Designing a nanobody against the XerD core-binding domain

The target is the core-binding domain of the tyrosine recombinase XerD from Listeria monocytogenes serotype 4b: MNDLIEDFLHFLIVERGLSANTIKAYERDLRYFVSYMDVAKGLTDPNTLERSDIVGFMAFARQEGKSARSVARYIASLRSFFHYLM

The starting binder is a nanobody, numbered sequentially along its chain: EVQLVESGGGVVQPGRSLRLSCAASGFTISDYFMHWVRQAPGKGLEWIGNIFAGGITYYNPSLKSLVTISRDDSTNTLYLQMNSLRAEDTAIYYCARSTFTLGGRNPLEAMDYWGKGTLVTVSS

Predicted starting complex, target first:
Amino acid sequence: MNDLIEDFLHFLIVERGLSANTIKAYERDLRYFVSYMDVAKGLTDPNTLERSDIVGFMAFARQEGKSARSVARYIASLRSFFHYLM
Amino acid sequence: EVQLVESGGGVVQPGRSLRLSCAASGFTISDYFMHWVRQAPGKGLEWIGNIFAGGITYYNPSLKSLVTISRDDSTNTLYLQMNSLRAEDTAIYYCARSTFTLGGRNPLEAMDYWGKGTLVTVSS
Repeated sequence: MNDLIEDFLHFLIVERGLSANTIKAYERDLRYFVSYMDVAKGLTDPNTLERSDIVGFMAFARQEGKSARSVARYIASLRSFFHYLM
Repeated sequence: EVQLVESGGGVVQPGRSLRLSCAASGFTISDYFMHWVRQAPGKGLEWIGNIFAGGITYYNPSLKSLVTISRDDSTNTLYLQMNSLRAEDTAIYYCARSTFTLGGRNPLEAMDYWGKGTLVTVSS
């Protein structure tokens, strides 16, 4: 999963021309999700992800004290990443 | 003081069901990942599954159809329901707590407190 994140971040730089701060925000969000999945399931293969994994991550982030706005941003980052992988 | 105490183990016949309990004290179980892990004789640890925020559960895919994890927040107790038990389900069953660590690699490595275990023997 982490190698795929690097590929996506390079895509965002080259194809979309996004700022360094925007790239760092994507990286932080995606690595937070991957860390959750590793601790929760030990599985980081994108082909094994289910909708319940996203729901579980949202519930986890809220319990950790993240605002609803932050959670919405994480989901947007995840949608963009997984769209890239397809 | 963090303490986890499993109970409900014993000798059961194949095909029967069994529910294990894990009484937790010193912390609130809904704030953590709570896990069940087993170790069969001569084998390594096998992660069964967990429960966390909002009652979300994750299971080892090889055991998913055989087990159900639940908790009772009012009694701070974790449960493992096992159905259609087989001889290969003979093991010491542990409950364990884990916390989130950025960069963690798997559930077993994230566990910080363990119970002493309860023995389940499936034998005719």

All structures and binding effects described here are computed rather than measured.

Does changing G to Y at position 103 and N to Q at position 106, both in CDR3, make this nanobody a weaker binder?

Prediction: Yes, weaker, so the starting design remains the running best. Binder G103 hydrogen-bonds through its backbone to target S35, while N106 grazes target D38, V39 and G42. The mutant cannot be placed reliably, and this pair alone cannot show which replacement is responsible.

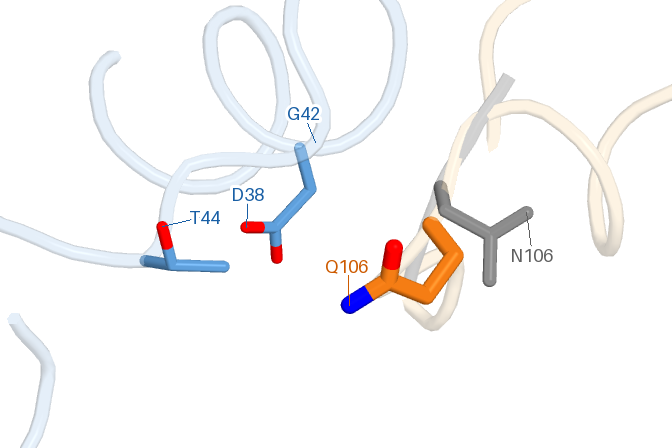
N to Q at binder position 106, with the old side chain gray, the new one orange, and target D38, G42 and T44 blue. These views use one predicted model apiece and draw its polar contacts as dashes; the description keeps to bonds found in a majority of the models.

How would binding shift if the binder took on F to R at position 33 in CDR1 and F to D at position 100 in CDR3?

Prediction: It would likely weaken, and neither replacement is kept. Binder F33 rests against target Y36, A40 and F60, and binder F100 against target Y32, S35, Y36, V39 and F60. Charges probably suit this largely nonpolar surface poorly, though no dependable model of the mutant confirms it.

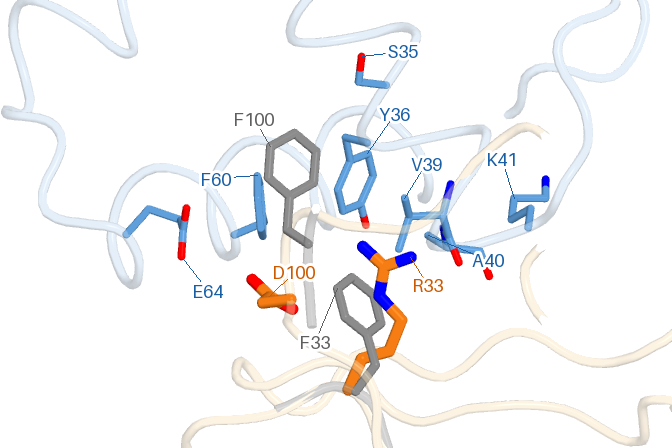
F to R at position 33 and F to D at position 100, overlaid on the earlier pose near target Y36, V39, A40 and F60.

Would D to N at position 31 in CDR1, with M to I at position 111 in CDR3, strengthen the binder's grip?

Prediction: Yes, it strengthens binding, and this mutant becomes the running best. The backbone hydrogen bond from binder D31 to target Q63 gives way to a slight touch, and neither M111 nor I111 steadily meets the target. These contacts do not explain the gain.

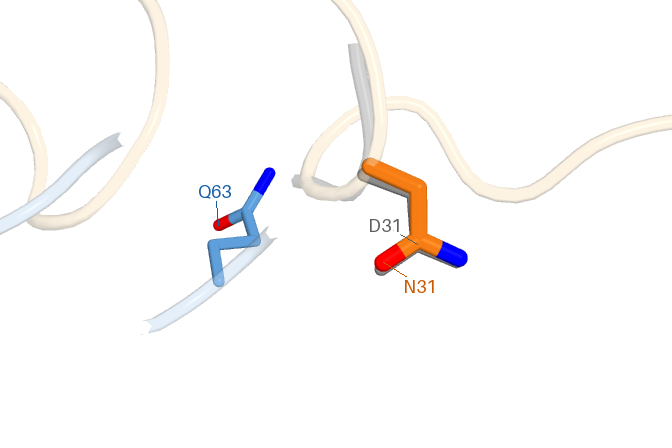
D to N at position 31, beside target Q63.

Would Y to T at position 58 in CDR2, with F to Y at position 100, be a gain or a loss for binding?

Prediction: A large loss, so the running best stands. Binder Y58 hydrogen-bonds to target Y36 and lies against Y36, A40 and K41, a reach threonine probably lacks. However, the binder's ring at 100 also gains a hydroxyl, and no clear bound arrangement emerges to separate the effects.

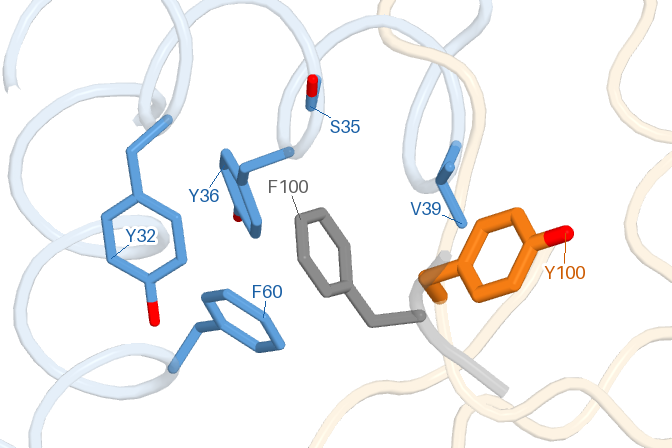
F to Y at position 100, overlaid on the earlier pose near target Y32, S35, Y36 and F60.

Does N to Q at binder position 106, on its own, sacrifice binding strength?

Prediction: Yes, strength is sacrificed, and N106 stays. It only brushes target D38, V39 and G42, yet lengthening it by a methylene leaves the binder's placement uncertain. A compact side chain may fit this spot better.

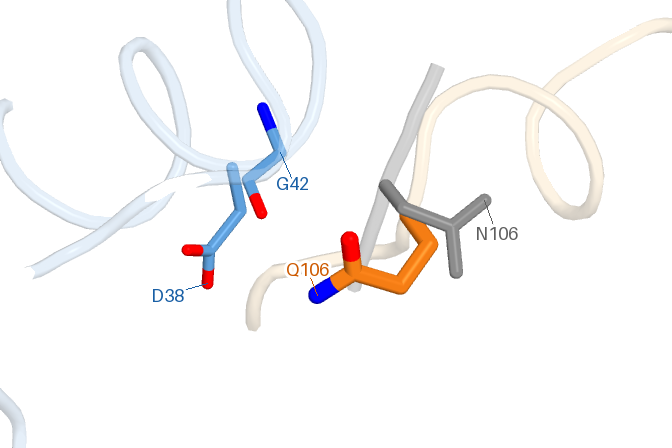
N to Q at position 106, beside target D38 and G42.

Does changing F to Y at position 33 and Y to L at position 58 make the nanobody a weaker binder?

Prediction: Yes, far weaker, and both are discarded. One replacement brings a hydroxyl toward target Y36, A40 and F60, while the other removes the binder ring and hydroxyl that engage target Y36. Either could matter, and the mutant has no trustworthy pose.

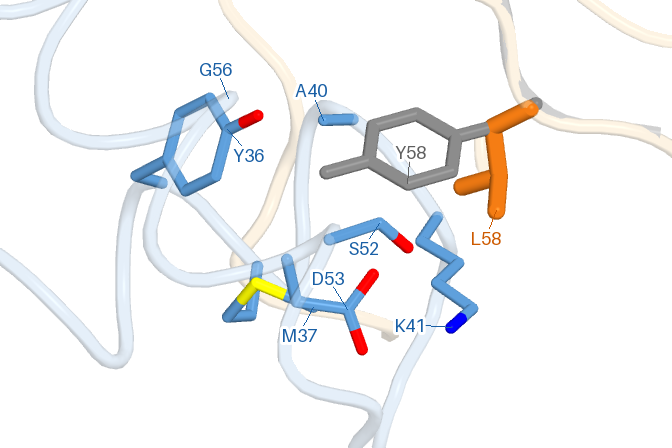
Y to L at position 58, overlaid on the earlier pose near target Y36, A40, K41 and D53.

How would binding shift if CDR3 took on T to R at position 99 and N to S at position 106?

Prediction: It would probably strengthen, and both join the running best. Binder R99 skims target V39 as threonine does, and S106 stays lightly against target D38 and V39 but leaves G42. Binder F33 loses contact with target F60, and binder G103 its hydrogen bond to target S35, so the contacts leave the improvement unexplained.

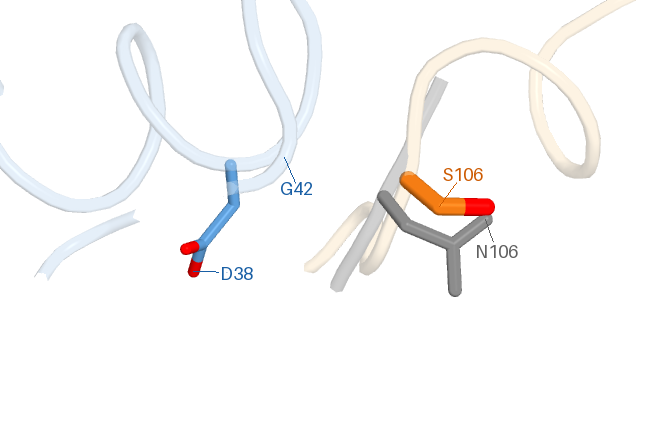
N to S at position 106, beside target D38 and G42.

Would F to L at position 52 in CDR2 strengthen how the binder grips the target?

Prediction: Yes, it strengthens binding and is carried forward. Binder F52 leans on target F60 and Q63, whereas L52 settles against target Y36 and A40. Binder F33 picks up target V39 and F60, and binder L102 picks up target Y32, although binder A53 and F100 let go of target A59 and V39, respectively. The smaller hydrophobic side chain may let F33 seat more snugly.

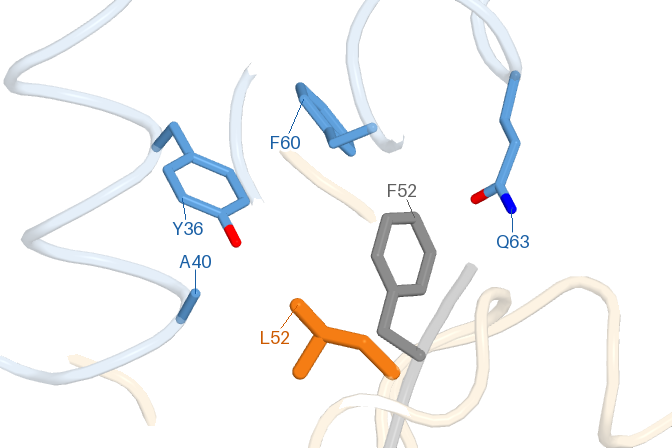
F to L at position 52, among target Y36, A40, F60 and Q63.

Would F to L at binder position 100 be a gain or a loss for binding?

Prediction: A loss, so F100 stays. Leucine still meets target Y32, S35, Y36 and F60, but binder I56, L102 and G103 lose their respective contacts with target G56, Y32 and S35. The broad, flat ring may help position the surrounding interface.

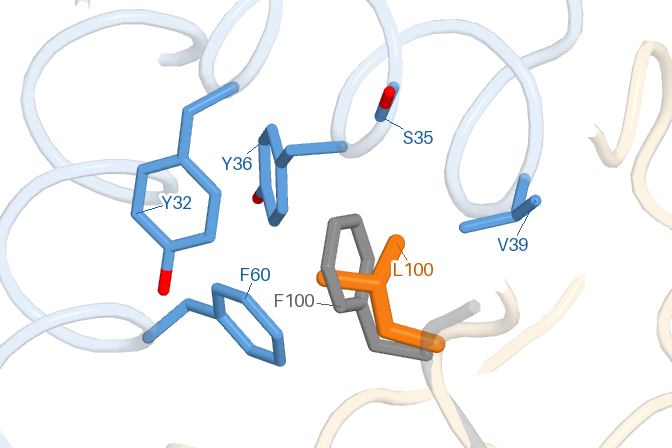
F to L at position 100, among target Y32, S35, Y36 and F60.

Does S to V at binder position 106 sacrifice binding strength?

Prediction: Yes, a great deal, and the running best is unchanged. Serine's faint contacts with target D38 and V39 hardly account for so large a drop. Branched, nonpolar valine may disturb the CDR3 loop, but the mutant's placement is too uncertain to tell.

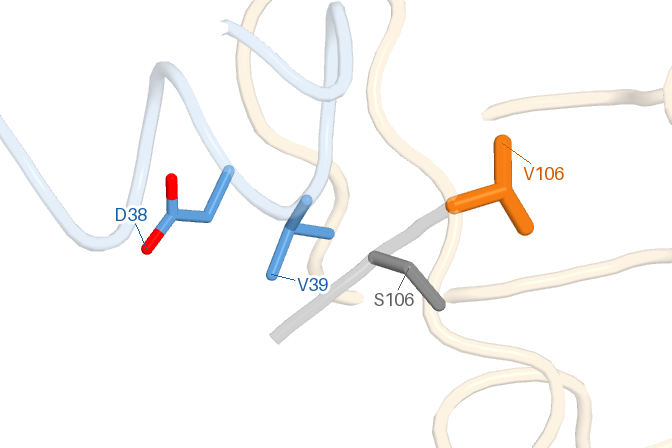
S to V at position 106, overlaid on the earlier pose near target D38 and V39.

Does N to T at position 50 in CDR2 make the nanobody a weaker binder?

Prediction: Yes, much weaker, so N50 is retained. It hydrogen-bonds to the backbone of target A40, whereas the mutant finds no convincing way to sit on the target. Threonine is also polar, but is probably too short to make that bond.

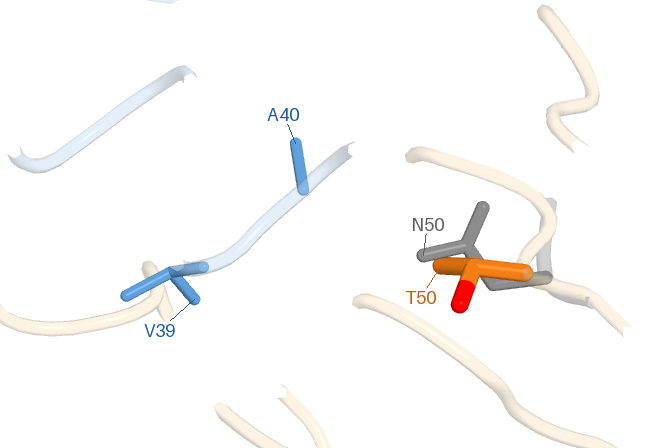
N to T at position 50, overlaid on the earlier pose near target V39 and A40.

How would binding shift if the binder took on S to R at position 106?

Prediction: It would likely weaken, and S106 remains. Light contact with target D38 and V39 becomes light contact with D38, G42 and L43, and binder R105 gains a backbone-to-backbone hydrogen bond with target V39. That bond apparently fails to offset the cost of a long, charged side chain here.

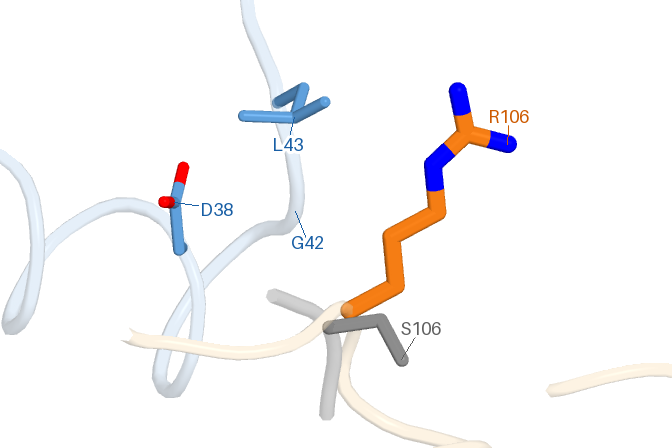
S to R at position 106, beside target D38, G42 and L43.

Would I to L at position 56 in CDR2, with F to Q at position 100, strengthen the binder's grip?

Prediction: No, it greatly weakens the grip, and neither is kept. Binder I56 covers target G56, and binder F100 nestles among target Y32, S35, Y36 and F60. The mutant has no reliable pose. Trading the ring for a polar amide is a plausible cause, but the leucine may contribute.

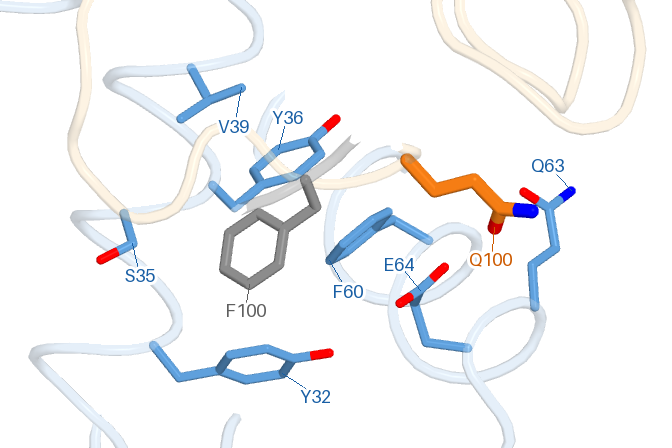
F to Q at position 100, overlaid on the earlier pose near target Y32, S35, Y36 and F60.

Would L to R at binder position 52 be a gain or a loss for binding?

Prediction: A heavy loss, so L52 stays. Leucine sits against target Y36 and A40, and with arginine the complex becomes poorly defined. A ring and a methyl group probably offer too little compensation for burying a charge.

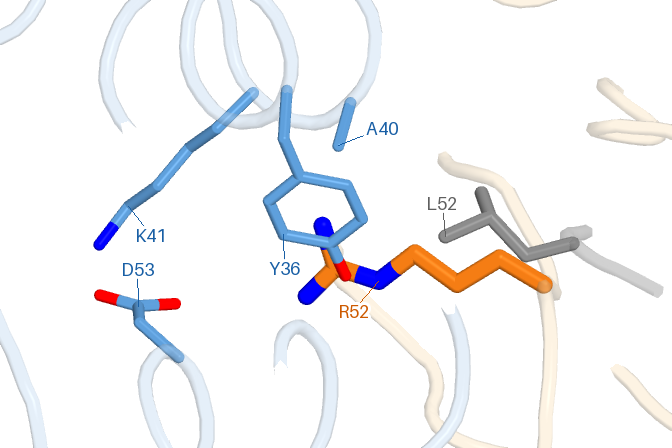
L to R at position 52, near target Y36, A40, K41 and D53.

Does pairing F to R at position 33 with N to S at position 50 sacrifice the binder's strength?

Prediction: Yes, severely, and the running best holds. Binder F33 presses on target V39, A40 and F60, while binder N50 bonds to the target's A40 backbone. A charge could spoil the packing and a shorter side chain the bond, but the mutant cannot be positioned well enough to say.

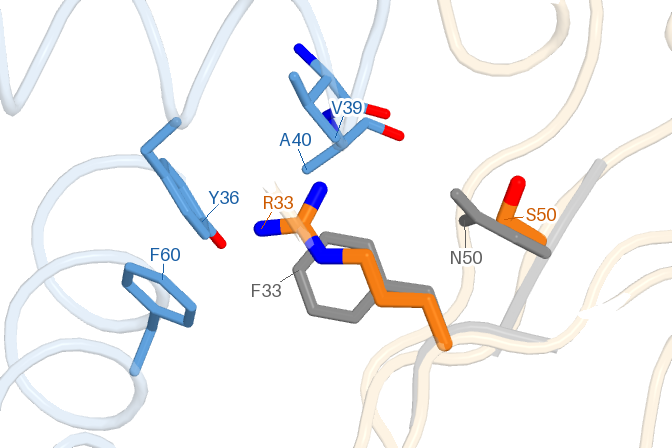
F to R at position 33 and N to S at position 50, overlaid on the earlier pose near target V39, A40 and F60.

Does G to T at position 54 in CDR2 make the nanobody a weaker binder?

Prediction: No, a stronger one, and this mutant becomes the running best. Binder G54 scarcely reaches target Q63, while T54 fits against target A59 and F60 and hydrogen-bonds through its backbone to Q63. The added side chain appears to fill unused space along the target helix.

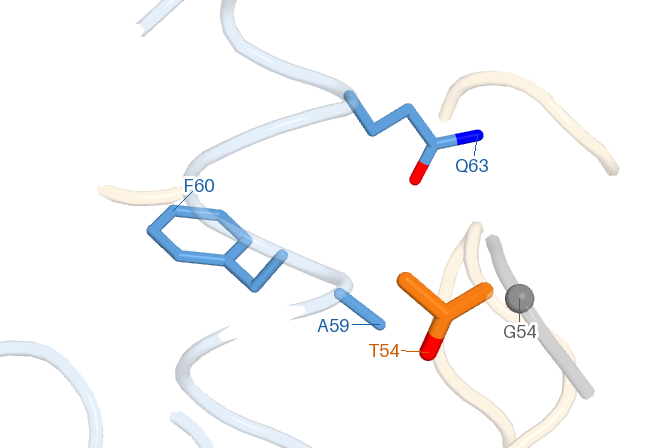
G to T at position 54, beside target A59, F60 and Q63.

How would binding shift if the binder took on F to N at position 100?

Prediction: It would likely weaken sharply, so the replacement is dropped. The ring's packing against target Y32, S35, Y36 and F60 gives way to an uncertain pose. Asparagine is probably too small and polar for these aromatic surroundings.

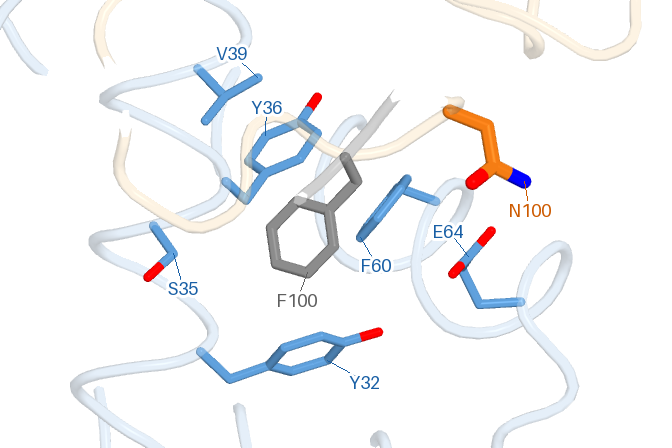
F to N at position 100, overlaid on the earlier pose near target Y32, S35, Y36 and F60.

Would F to Y at position 100, on its own, strengthen the binder's grip?

Prediction: No, it weakens the grip, and F100 is retained. Tyrosine keeps the ring's packing partners and adds a hydrogen bond to target S35. Binder P107 gains contact with target K41, while binder L102 loses target Y32. Accommodating the hydroxyl may cost more than its bond returns.

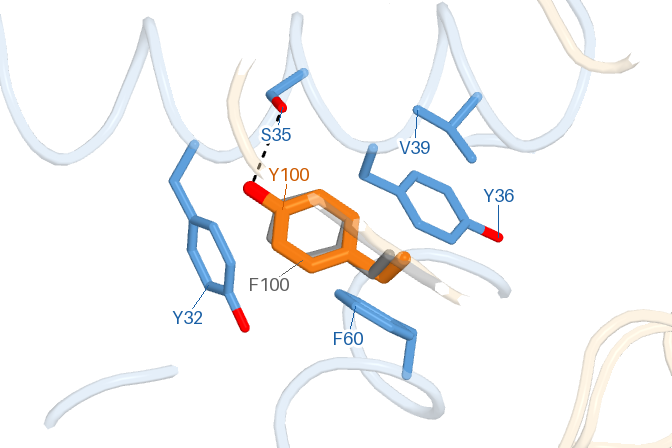
F to Y at position 100, among target Y32, S35, Y36 and F60.

Would F to P at position 33, with A to L at position 110 in CDR3, be a gain or a loss for binding?

Prediction: A large loss, and neither is adopted. Proline removes the ring lying on target V39, A40 and F60 and restricts the backbone, while leucine adds bulk where binder A110 just grazes target V39. No credible pose results, and either could be responsible.

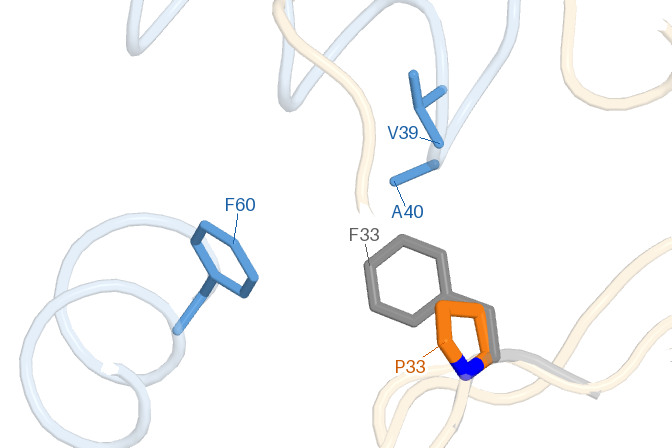
F to P at position 33, overlaid on the earlier pose near target V39, A40 and F60.

The overall best design carries N31, L52, T54, R99, S106 and I111. It is predicted to bind far better than the starting nanobody, and its interface is modelled with moderate confidence.

Its sequence is: EVQLVESGGGVVQPGRSLRLSCAASGFTISNYFMHWVRQAPGKGLEWIGNILATGITYYNPSLKSLVTISRDDSTNTLYLQMNSLRAEDTAIYYCARSRFTLGGRSPLEAIDYWGKGTLVTVSS

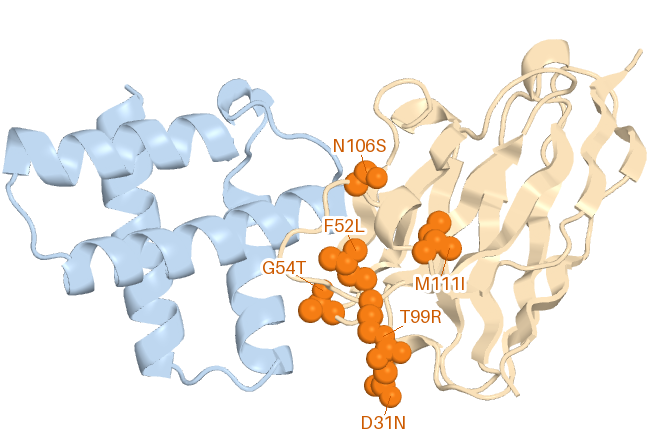
The whole final complex, with the target pale blue, the binder pale orange, and side chains that differ from the start as orange spheres.

The predictions favor a binder that covers the target's helical surface with well-fitted hydrophobic side chains. At binder position 100 they favor phenylalanine, set among target Y32, S35, Y36 and F60. Leucine and tyrosine fall short there, and asparagine falls much further. Position 52 does best with leucine against target Y36 and A40. Binder F33 covers target V39, A40 and F60, binder I56 covers target G56, and binder Y58 lies on target A40 and K41, with a hydrogen bond to D53 in the final model. All three seem worth keeping, though each is replaced only alongside another change.

Around this core, the predictions favor compact polar residues on the binder: asparagine at 50 to reach the target's A40 backbone, threonine at 54 against target A59, F60 and Q63, and serine at 106 over valine or arginine. N31 with I111, and R99 with S106, improve predicted binding as pairs, with no individual credit established. The predictions argue against placing charges on the hydrophobic patch, shortening the side chain at 50, enlarging the one at 106, or assuming that an extra hydrogen bond means tighter binding.